Antibody Fv designs against YhbY

A helical glutamate, reached by both antibody chains in the starting model, was the most distinctive residue of this site on YhbY, a ribosome assembly RNA-binding protein from Spirochaetota. All structures were computed, and so was every verdict on whether an edit strengthened, weakened or preserved binding; nothing was measured.

Target sequence, possibly a single domain: MKLSAYQKKYLKSLSHAMKANTQIGKEGLSESLIQKIDKDLSDHELLKIKALESADLEIKETASLLAEKLNCTVIKVIGRTIVLFRENPLNEKDTFTACGAYGSKNLLHKTEA

Starting Fv: VH: QVQLVQSGAEVKKPGSSVKVSCKASGGSISNGAVSWVRQAPGQGLEWMGWITLNVDLTNYAQKFQGRVIITADESSNTAYMELNSLKSEDTAVYYCAKAGYRRGRSGYLRDYVGLGIWGQGTMVTVSS VL: DIVLTQTPLSLPVSLGDQASISCRSSQSVDENSLYTYLHWYLQKPGQSPKLLIYKISNRLSGVPDRFSGSGSGTDFTLKISRVEAEDLGVYFCSQDVYLKPITFGAGTKLELK

This is the structural model for those sequences.
């Protein structure tokens, strides 16, 4: 699904105060790490990933690979930080409804000002 | 599914330029990279370059560096390839192509499968 | 730069024959890479290329099981167990690295005797 310029700007603003949910370390990007990121996107929709300096990766190319493999949007790439978004329509608008109170969110419904 | 429709055939003089368009439907041109591949008559496939809008990168094959410009316009959902300083050796069919994907183990995870989506091709003839 | 050498360049067959096409790479294909893969395409006369086999041996949906890919290192093979009229055309191997240059073989024309 394509995000509007307003929706991208909104998601960028939300990501500003986030701490990185996931790190890519010296072992680099692996299938198991991609699977973890897939689950985290389903649960939270918006993710901040940090590639540690020990990871020998080209950051923009890595972001592009993740976006295509995970069917998600790159919201922001700055320095060694990648912000990804994937809407999960199965999440309820109320964050309470997921199994576990801290699960998935429907972040885009809040862009309807 | 995503479909790619290219602009029509062109006849050009040596020294001129050509700009071929590639319009996406059924999906966004900005979702993944767009590659350009050409095929001279009776010859094989030759990769020219790609553009990806998701992180604003381009990359060109060394042979075409300095002569090729690959761009895209999200508002028209169209990618473009411009080849300058045309020679008779540039006579070819020019294709745009995008990465294909299969569903992975989860409903969201996808496996890259190479260039799975191709435009119909655009014949460019360079002759005096 | 990677060079892919296909043999034979022309492969005359009768319908029902087994066909075998070779692709040799100037550099080893790293089977463990998330990014580097060898693929096979078929181009029928007057048509765009179409992907058949990705990552050495995986058939794309809708590709008949008479097609099989195999190989490792620098040597790869596409086999057709019983050639049908719809299989005629030019076969290309390709080695790609995600968001890096893509290399194609010169092609093998599968044609009737």
């Amino acid at each position: 699904m394509k995000l509007s310029a307003y929706q991208k700007k909104y998601l960028k603003s939300l990501s500003h105060a986030m701490k990185a949910n996931t790190q890519i370390g010296k072992e680099g990007l692996s299938e198991s790490l991609i699977q973890k990121i897939d689950k985290d996107l389903s649960d939270h929709e918006l993710l901040k990933i940090k590639a540690l300096e020990s990871a020998d990766l080209e950051i923009k190319e890595t972001a592009s690979l993740l976006a295509e493999k995970l069917n998600c949007t790159v919201i922001k790439v700055i320095g060694r930080t990648i912000v990804l978004f994937r809407e999960n329509p199965l999440n309820e608008k109320d964050t309470f409804t997921a199994c576990g109170a801290y699960g998935s969110k429907n972040l885009l419904h809040k862009t309807e000002a | 599914q995503v479909q790619l429709v290219q602009s029509g055939a062109e006849v050009k003089k040596p020294g001129s330029s050509v700009k071929v368009s590639c319009k996406a439907s059924g999906g966004s041109i900005s979702n993944g990279a767009v590659s350009w591949v050409r095929q001279a008559p009776g010859q094989g496939l030759e990769w020219m370059g790609w553009i990806t809008l998701n992180v604003d990168l381009t990359n060109y094959a060394q042979k075409f560096q300095g002569r090729v410009i690959i761009t895209a316009d999200e508002s028209s959902n169209t990618a473009y390839m411009e080849l300058n300083s045309l020679k008779s050796e540039d006579t070819a069919v020019y294709y745009c192509a995008k990465a294909g994907y299969r569903r992975g183990r989860s409903g969201y995870l996808r496996d890259y499968v190479g260039l799975g989506i191709w435009g119909q091709g655009t014949m460019v003839t360079v002759s005096s | 730069d990677i060079v892919l050498t296909q043999t034979p360049l022309s492969l005359p067959v009768s319908l029902g024959d087994q066909a075998s096409i070779s692709c040799r790479s100037s550099q080893s294909v790293d089977e463990n890479s998330l990014y580097t893969y060898l693929h096979w395409y078929l181009q029928k006369p007057g048509q765009s290329p179409k992907l058949l086999i990705y990552k050495i041996s995986n058939r794309l949906s809708g590709v008949p099981d008479r097609f099989s890919g195999s190989g490792s290192g620098t040597d790869f093979t596409l086999k057709i167990s019983r050639v049908e009229a719809e299989d005629l055309g030019v076969y290309f191997c390709s080695q790609d690295v995600y968001l890096k240059p893509i290399t194609f073989g010169a092609g093998t024309k599968l044609e009737l005797k």

Binder residues carry H: or L: for the heavy or light chain, and target residues have no prefix. Numbering is sequential along each chain and follows no antibody scheme. Each mutant was made from and compared with the template, meaning the best design up to that point.

Mutant 1 combined H:R110Y, L:Y35F and L:L99N. In CDR-H3, H:Arg110 had hydrogen-bonded to the backbone of Glu68 (that glutamate) and Lys69, and lain against Glu68 and Asn71. L:Tyr35 in CDR-L1 had touched Leu65, and L:Leu99 in CDR-L3 had touched Glu61. Predicted binding was far weaker. No reliable complex emerged, so the damage could not be traced to one edit.

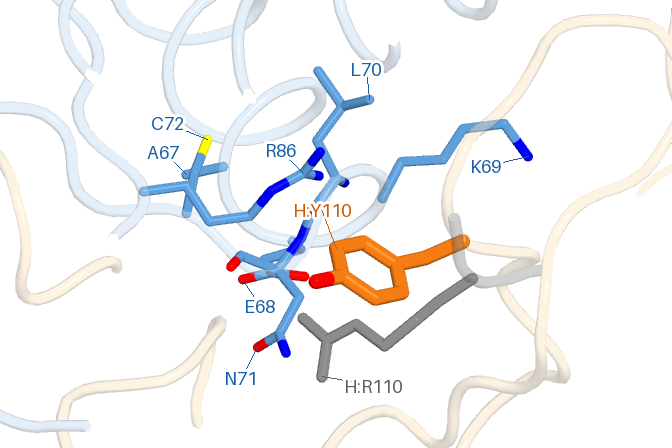
H:R110Y laid onto the template's pose near Glu68, Lys69 and Asn71, with the old side chain gray, the new one orange and target residues blue. Throughout, dashed lines are the polar contacts of just the one model drawn; the text counts only contacts that most of the models share.

Mutant 2 paired H:N54Q in CDR-H2 with H:L109Y in CDR-H3. H:Asn54 had hydrogen-bonded to Ser64, and H:Leu109 had rested on Leu70. The pair ranked better and became the template. The longer glutamine reached a target strand, bonding to the backbone of Cys72 and Val74. The tyrosine lay against Ile34, Lys69 and Leu70 and hydrogen-bonded to Glu31 and Lys69. A ring with a polar tip plausibly suited this mix of hydrophobic and charged residues, though either edit could have contributed.

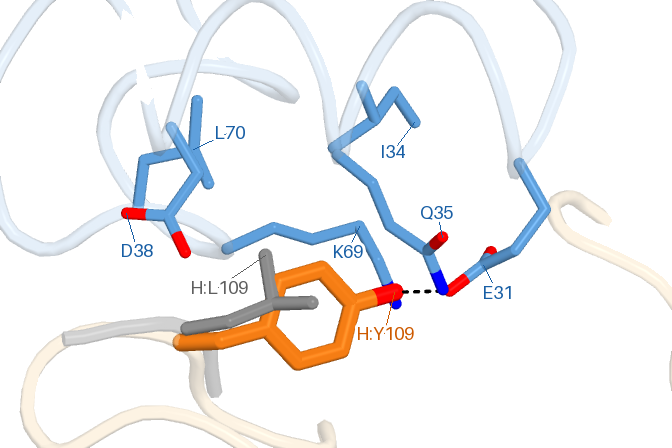
H:L109Y with Glu31, Ile34, Lys69 and Leu70.

Mutant 3 carried H:L57V alone, shortening a CDR-H2 leucine that had lain against Lys60 and Glu61. It was expected to be a weaker binder. Valine touched the same residues, so the contacts did not explain the loss; perhaps it covered their aliphatic stems less well.

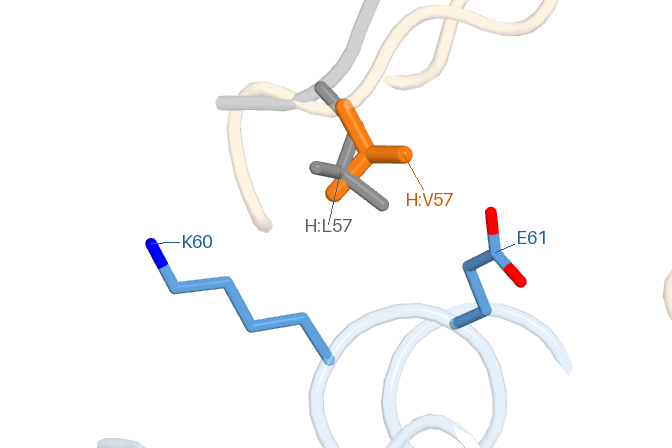
H:L57V beside Lys60 and Glu61.

Mutant 4 made H:N31F and H:A33Y in CDR-H1 and H:V55I in CDR-H2. H:Asn31 had grazed Asn71, the backbone of H:Ala33 had bonded to Glu68, and H:Val55 had sat against Lys60 and Val74. This design ranked far worse and could not be placed with confidence. Every edit added bulk, so crowding was a plausible cause.

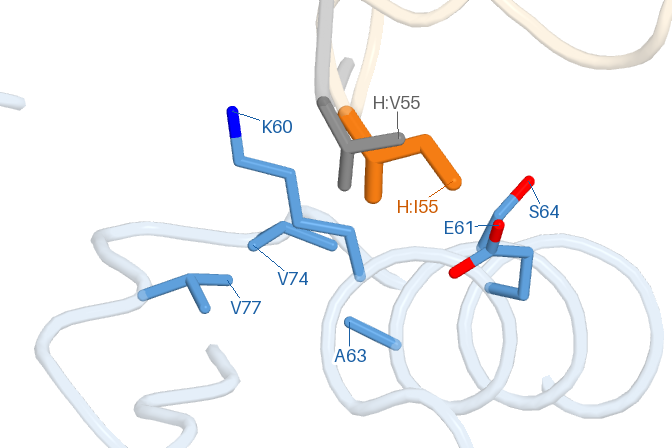
H:V55I laid onto the template's pose among Lys60, Ala63, Ser64 and Val74.

Mutant 5 changed CDR-H3 with H:R105Y, H:R110K and H:D111S. H:Arg105 had only brushed Gln35 and H:Asp111 Lys69, whereas H:Arg110 had bonded to the backbone of Glu68 and Lys69 and touched Asn71. Predicted binding came out weaker. The tyrosine and serine found no lasting partner, and the lysine merely skimmed Lys69 and Asn71. Positive charge alone seemed unable to replace arginine's hydrogen bonding, although that edit was not isolated.

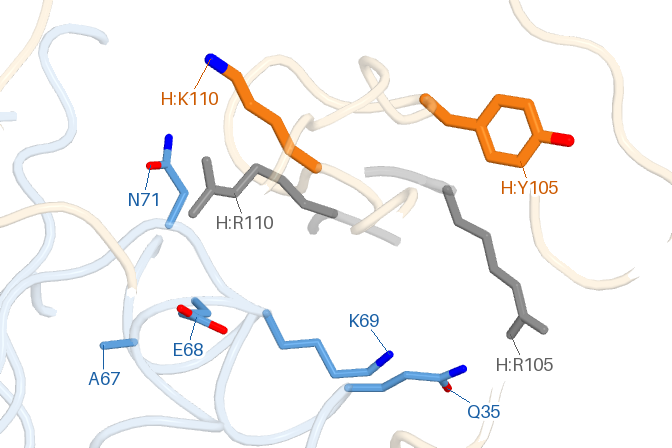
H:R110K and H:R105Y with Gln35, Glu68, Lys69 and Asn71.

Mutant 6 brought together H:A33S, H:R105L and L:Y37D. H:Ala33 had bonded to Glu68 through its backbone, while H:Arg105 and L:Tyr37 had been marginally in touch with Gln35 and Lys69, respectively. The result ranked worse. Serine kept the backbone bond, but neither leucine nor aspartate engaged the target steadily. L:Tyr35 lost Leu65 and L:Tyr98 lost a bond to Ser64, suggesting that the light chain's fit had loosened.

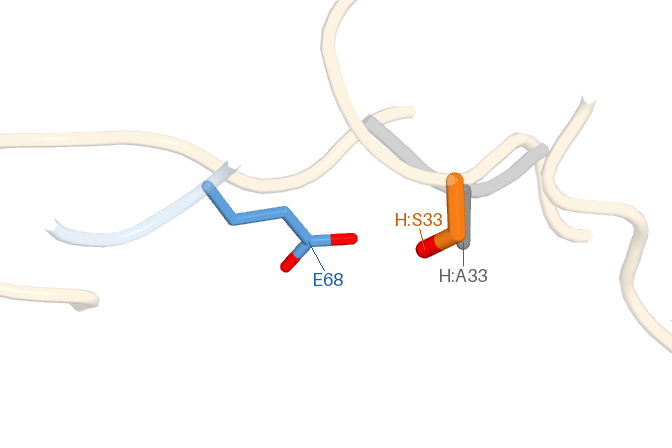
H:A33S next to Glu68.

Mutant 7 comprised H:N31S, H:V55I and H:Y108R. H:Asn31 had been at the fringe near Asn71, H:Val55 against Lys60 and Val74, and H:Tyr108 of CDR-H3 against Arg86. A far weaker binder was predicted, with no dependable pose. An arginine facing Arg86 may have been repelled, and H:V55I, shared with mutant 4, was also suspect.

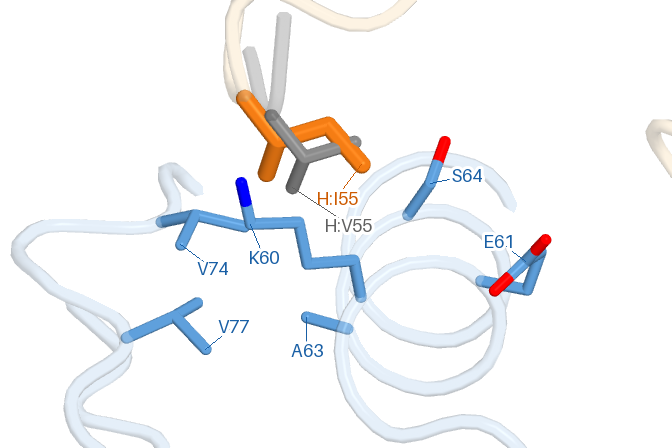
H:V55I with Lys60, Ala63, Ser64 and Val74.

Mutant 8 introduced L:L34R and L:Y98R. In CDR-L1, L:Leu34 had covered Leu29, Ser30 and Ile34. In CDR-L3, L:Tyr98 had packed along Ser64, Leu65 and Glu68, bonding to the backbone of the first two and to the Ser64 and Glu68 side chains. The design ranked far worse, and its placement was uncertain. Despite the nearby glutamates, flexible charged side chains probably substituted poorly for the leucine and the ring.

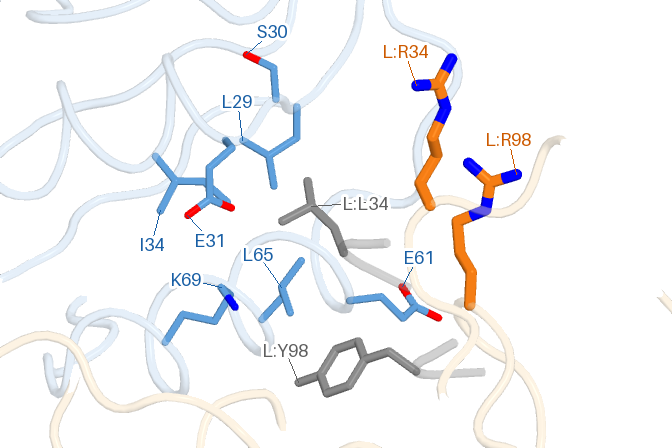
L:Y98R and L:L34R laid onto the template's pose near Leu29, Ile34, Glu61 and Leu65.

Mutant 9 joined the reversion H:Q54N to L:Y98L. H:Gln54 had bonded to the backbone of Cys72 and Val74, and L:Tyr98 had held Ser64, Leu65 and Glu68. Predicted binding was far weaker, and no trustworthy complex was found. Since the starting design had docked with H:Asn54, the likelier cause was the leucine, which could not form the tyrosine's side-chain hydrogen bonds.

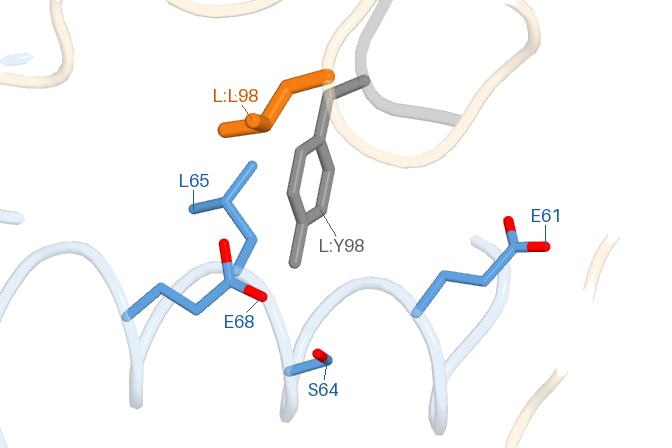
L:Y98L beside Ser64, Leu65 and Glu68.

Mutant 10 had the single edit H:V55L, at the valine lodged against Lys60 and Val74. It ranked far worse and yielded no credible pose. Both isoleucine mutants had fared similarly, so this spot between helix and strand appeared to have no room for an extra carbon.

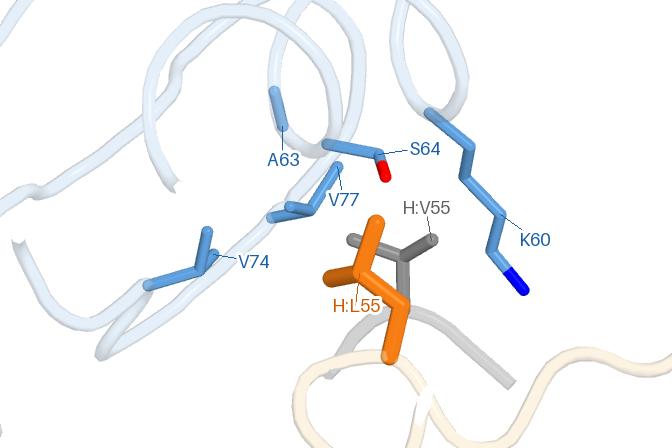
H:V55L among Lys60, Ala63, Ser64 and Val74.

Mutant 11 combined H:Y109L with H:R110Y. H:Tyr109 had bonded to Glu31 and Lys69 while packing on Ile34, Lys69 and Leu70; H:Arg110 had held the backbone of Glu68 and Lys69. The expectation was a weaker binder. Leucine shifted to Gln35 and Asp38, and the new tyrosine kept Lys69 and Asn71 but lacked the bond to Glu68. H:Tyr108 and L:Leu34 also lost contacts, so the disturbance apparently spread.

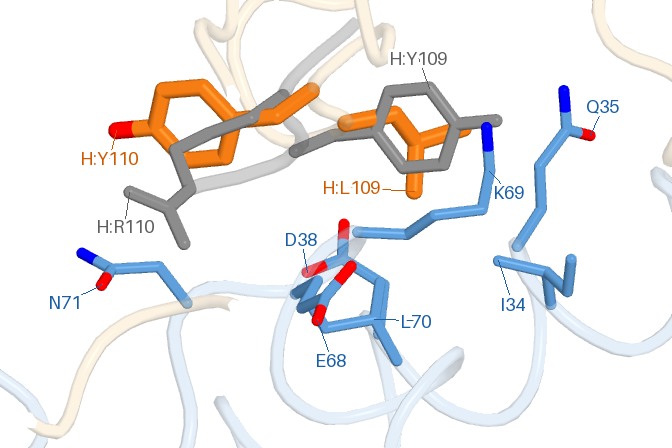
H:Y109L and H:R110Y with Gln35, Asp38, Glu68, Lys69 and Asn71.

Mutant 12 paired H:S106N with L:L34N. H:Ser106 of CDR-H3 had made only faint contact with Asp38, and L:Leu34 had covered Leu29, Ser30 and Ile34. It ranked worse. H:Asn106 did bond to Asp38, and L:Asn34 bonded to the Leu29 backbone while still touching Ile34. These bonds may not have repaid the loss of hydrophobic cover, and H:Leu57 also slipped off Lys60.

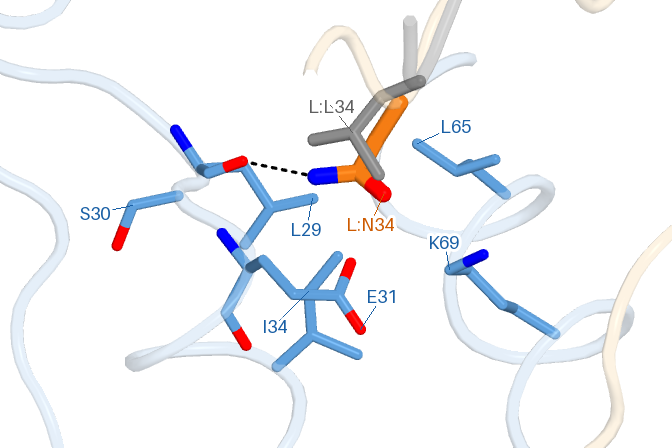
L:L34N near Leu29, Ser30 and Ile34.

Mutant 13 contained H:L57V, H:Y101T and H:D111E. H:Leu57 had touched Lys60 and Glu61; in CDR-H3, H:Tyr101 had packed against and bonded to Glu68, and H:Asp111 had grazed Lys69. Binding was predicted to be weaker. Valine kept its partners, but the threonine and glutamate had no steady ones, and H:Ala33, H:Arg110 and L:Tyr98 all lost bonds to Glu68. The missing ring may have unsettled that network, though H:L57V had already been costly alone.

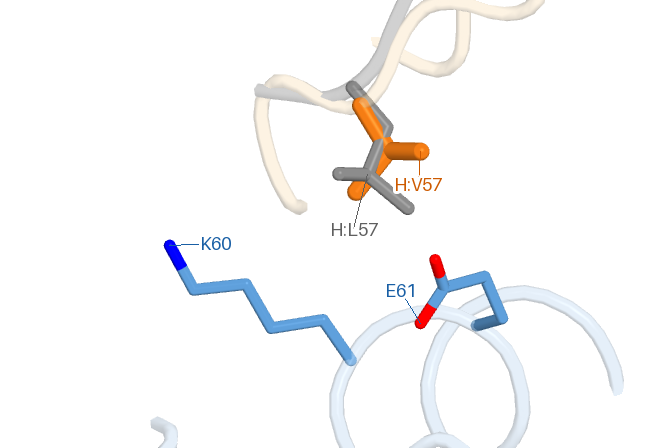
H:L57V with Lys60 and Glu61.

Mutant 14 made H:R105L, H:Y108A and L:L34R. H:Arg105 had brushed Gln35, H:Tyr108 had leaned on Arg86, and L:Leu34 had lain over Leu29, Ser30 and Ile34. This combination ranked worse. The leucine had no stable contact, the alanine only skimmed Arg86 and its surroundings, and the arginine grazed Glu27 through Leu29. Lost packing was the likely cost. Because a pose survived with L:L34R, suspicion for mutant 8 moved toward L:Y98R.

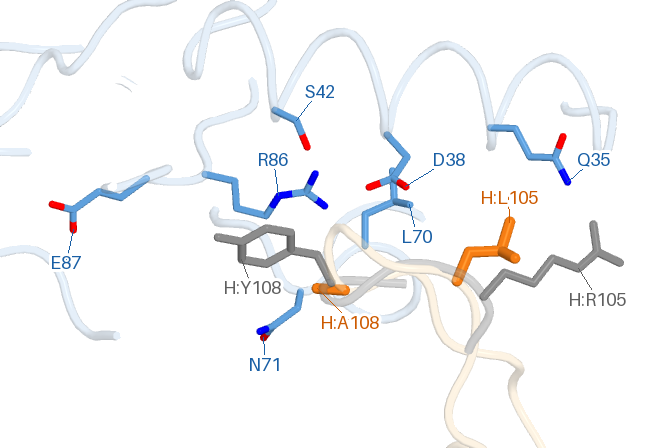
H:Y108A and H:R105L with Gln35, Asp38, Asn71 and Arg86.

Mutant 15 carried only H:Y112F, removing the hydroxyl from a CDR-H3 tyrosine that had no steady target contact. Predicted binding was stronger, and this became the template. The phenylalanine lightly touched Glu68 and Lys69, and framework residue H:Glu74 gained a backbone bond to Lys2, while the H:Ala33 bond to Glu68 and the H:Leu57 contact with Glu61 lapsed. These shifts did not clearly explain the gain; the less polar ring may have settled more easily at the interface.

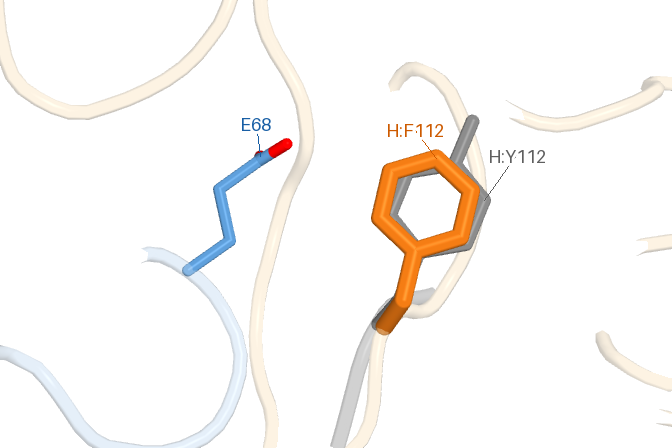
H:Y112F beside Glu68.

Mutant 16 was the reversion H:Y109L by itself. In this template, H:Tyr109 had bonded to Glu31 and packed on Ile34, Lys69 and Leu70. The mutant was expected to bind more weakly. Leucine touched Asp38 and Leu70 but gave up Glu31, Ile34 and Lys69. This isolated the tyrosine's value, which probably lay in its reach and its hydroxyl.

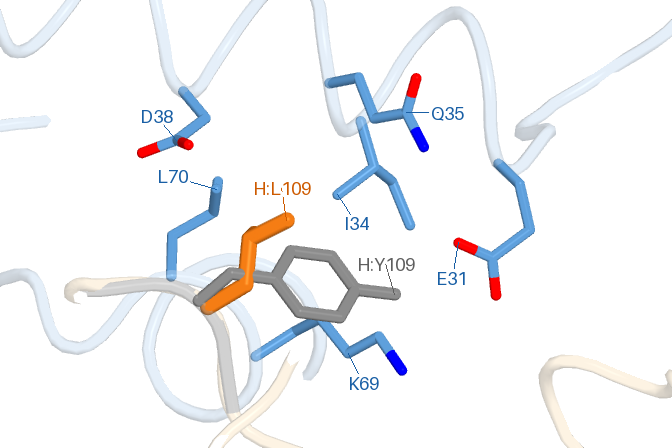
H:Y109L with Glu31, Ile34, Asp38, Lys69 and Leu70.

Mutant 17 combined H:A99M and H:R105Y in CDR-H3 with L:P101T in CDR-L3. H:Ala99 had grazed Glu68, H:Arg105 had by now come to rest on Gln35, and L:Pro101 had lacked a steady partner. The design ranked better and became the template. Each new residue contacted the target much as the old one had, and some packing by H:Gln54 and H:Tyr109 was lost, so the contacts left the gain unexplained. H:R105Y had also appeared in the weaker-ranked mutant 5, and no single edit could be credited.

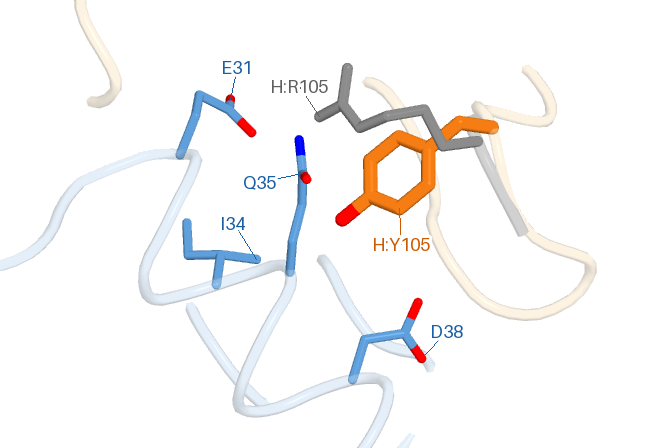
H:R105Y near Glu31, Ile34, Gln35 and Asp38.

Mutant 17 was the best design overall, ranking far better than the start with a confidently modelled interface. It carried H:N54Q, H:A99M, H:R105Y, H:L109Y, H:Y112F and L:P101T.

Final Fv: VH: QVQLVQSGAEVKKPGSSVKVSCKASGGSISNGAVSWVRQAPGQGLEWMGWITLQVDLTNYAQKFQGRVIITADESSNTAYMELNSLKSEDTAVYYCAKMGYRRGYSGYYRDFVGLGIWGQGTMVTVSS VL: DIVLTQTPLSLPVSLGDQASISCRSSQSVDENSLYTYLHWYLQKPGQSPKLLIYKISNRLSGVPDRFSGSGSGTDFTLKISRVEAEDLGVYFCSQDVYLKTITFGAGTKLELK

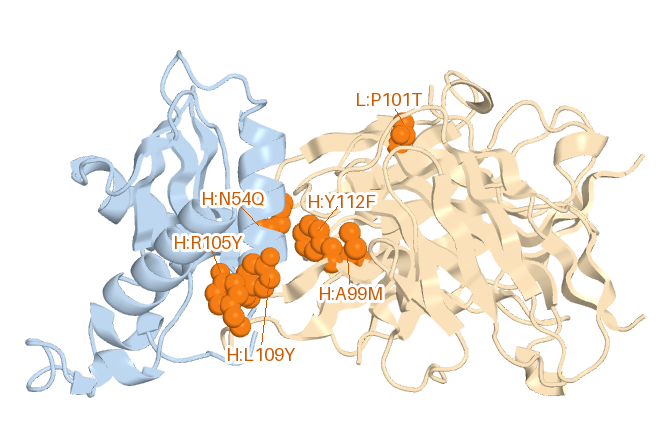
The final complex, with the target pale blue, the binder pale orange and side chains that differ from the start as orange spheres.

The predictions favored a binder centered on the target helix running from Lys60 to Leu70. There, L:Tyr98 and H:Tyr101 supplied rings and hydrogen bonds around Ser64, Leu65 and Glu68, H:Arg110 held the backbone of Glu68 and Lys69, and H:Phe112 finally packed on Leu65, Glu68 and Lys69. Single edits gave the firmest preferences: a small valine at H:55, leucine over valine at H:57, tyrosine over leucine at H:109 to reach Glu31 and Ile34, and phenylalanine over tyrosine at H:112.

Combined edits, less decisively, favored a glutamine at H:54 long enough to reach the Val74 backbone, a ring at H:108 against Arg86, and a hydrophobic side chain at L:34 over Leu29 and Ile34. Salt bridges from L:Lys100 to Glu58 and Glu61 and from H:Glu74 to Lys8 appeared in the final model but were never tested. The changes to avoid, by these predictions, were extra bulk at H:55, replacement of the tyrosines or the arginine around Glu68, and exchange of packing residues for charged or small polar ones, even where a new hydrogen bond formed.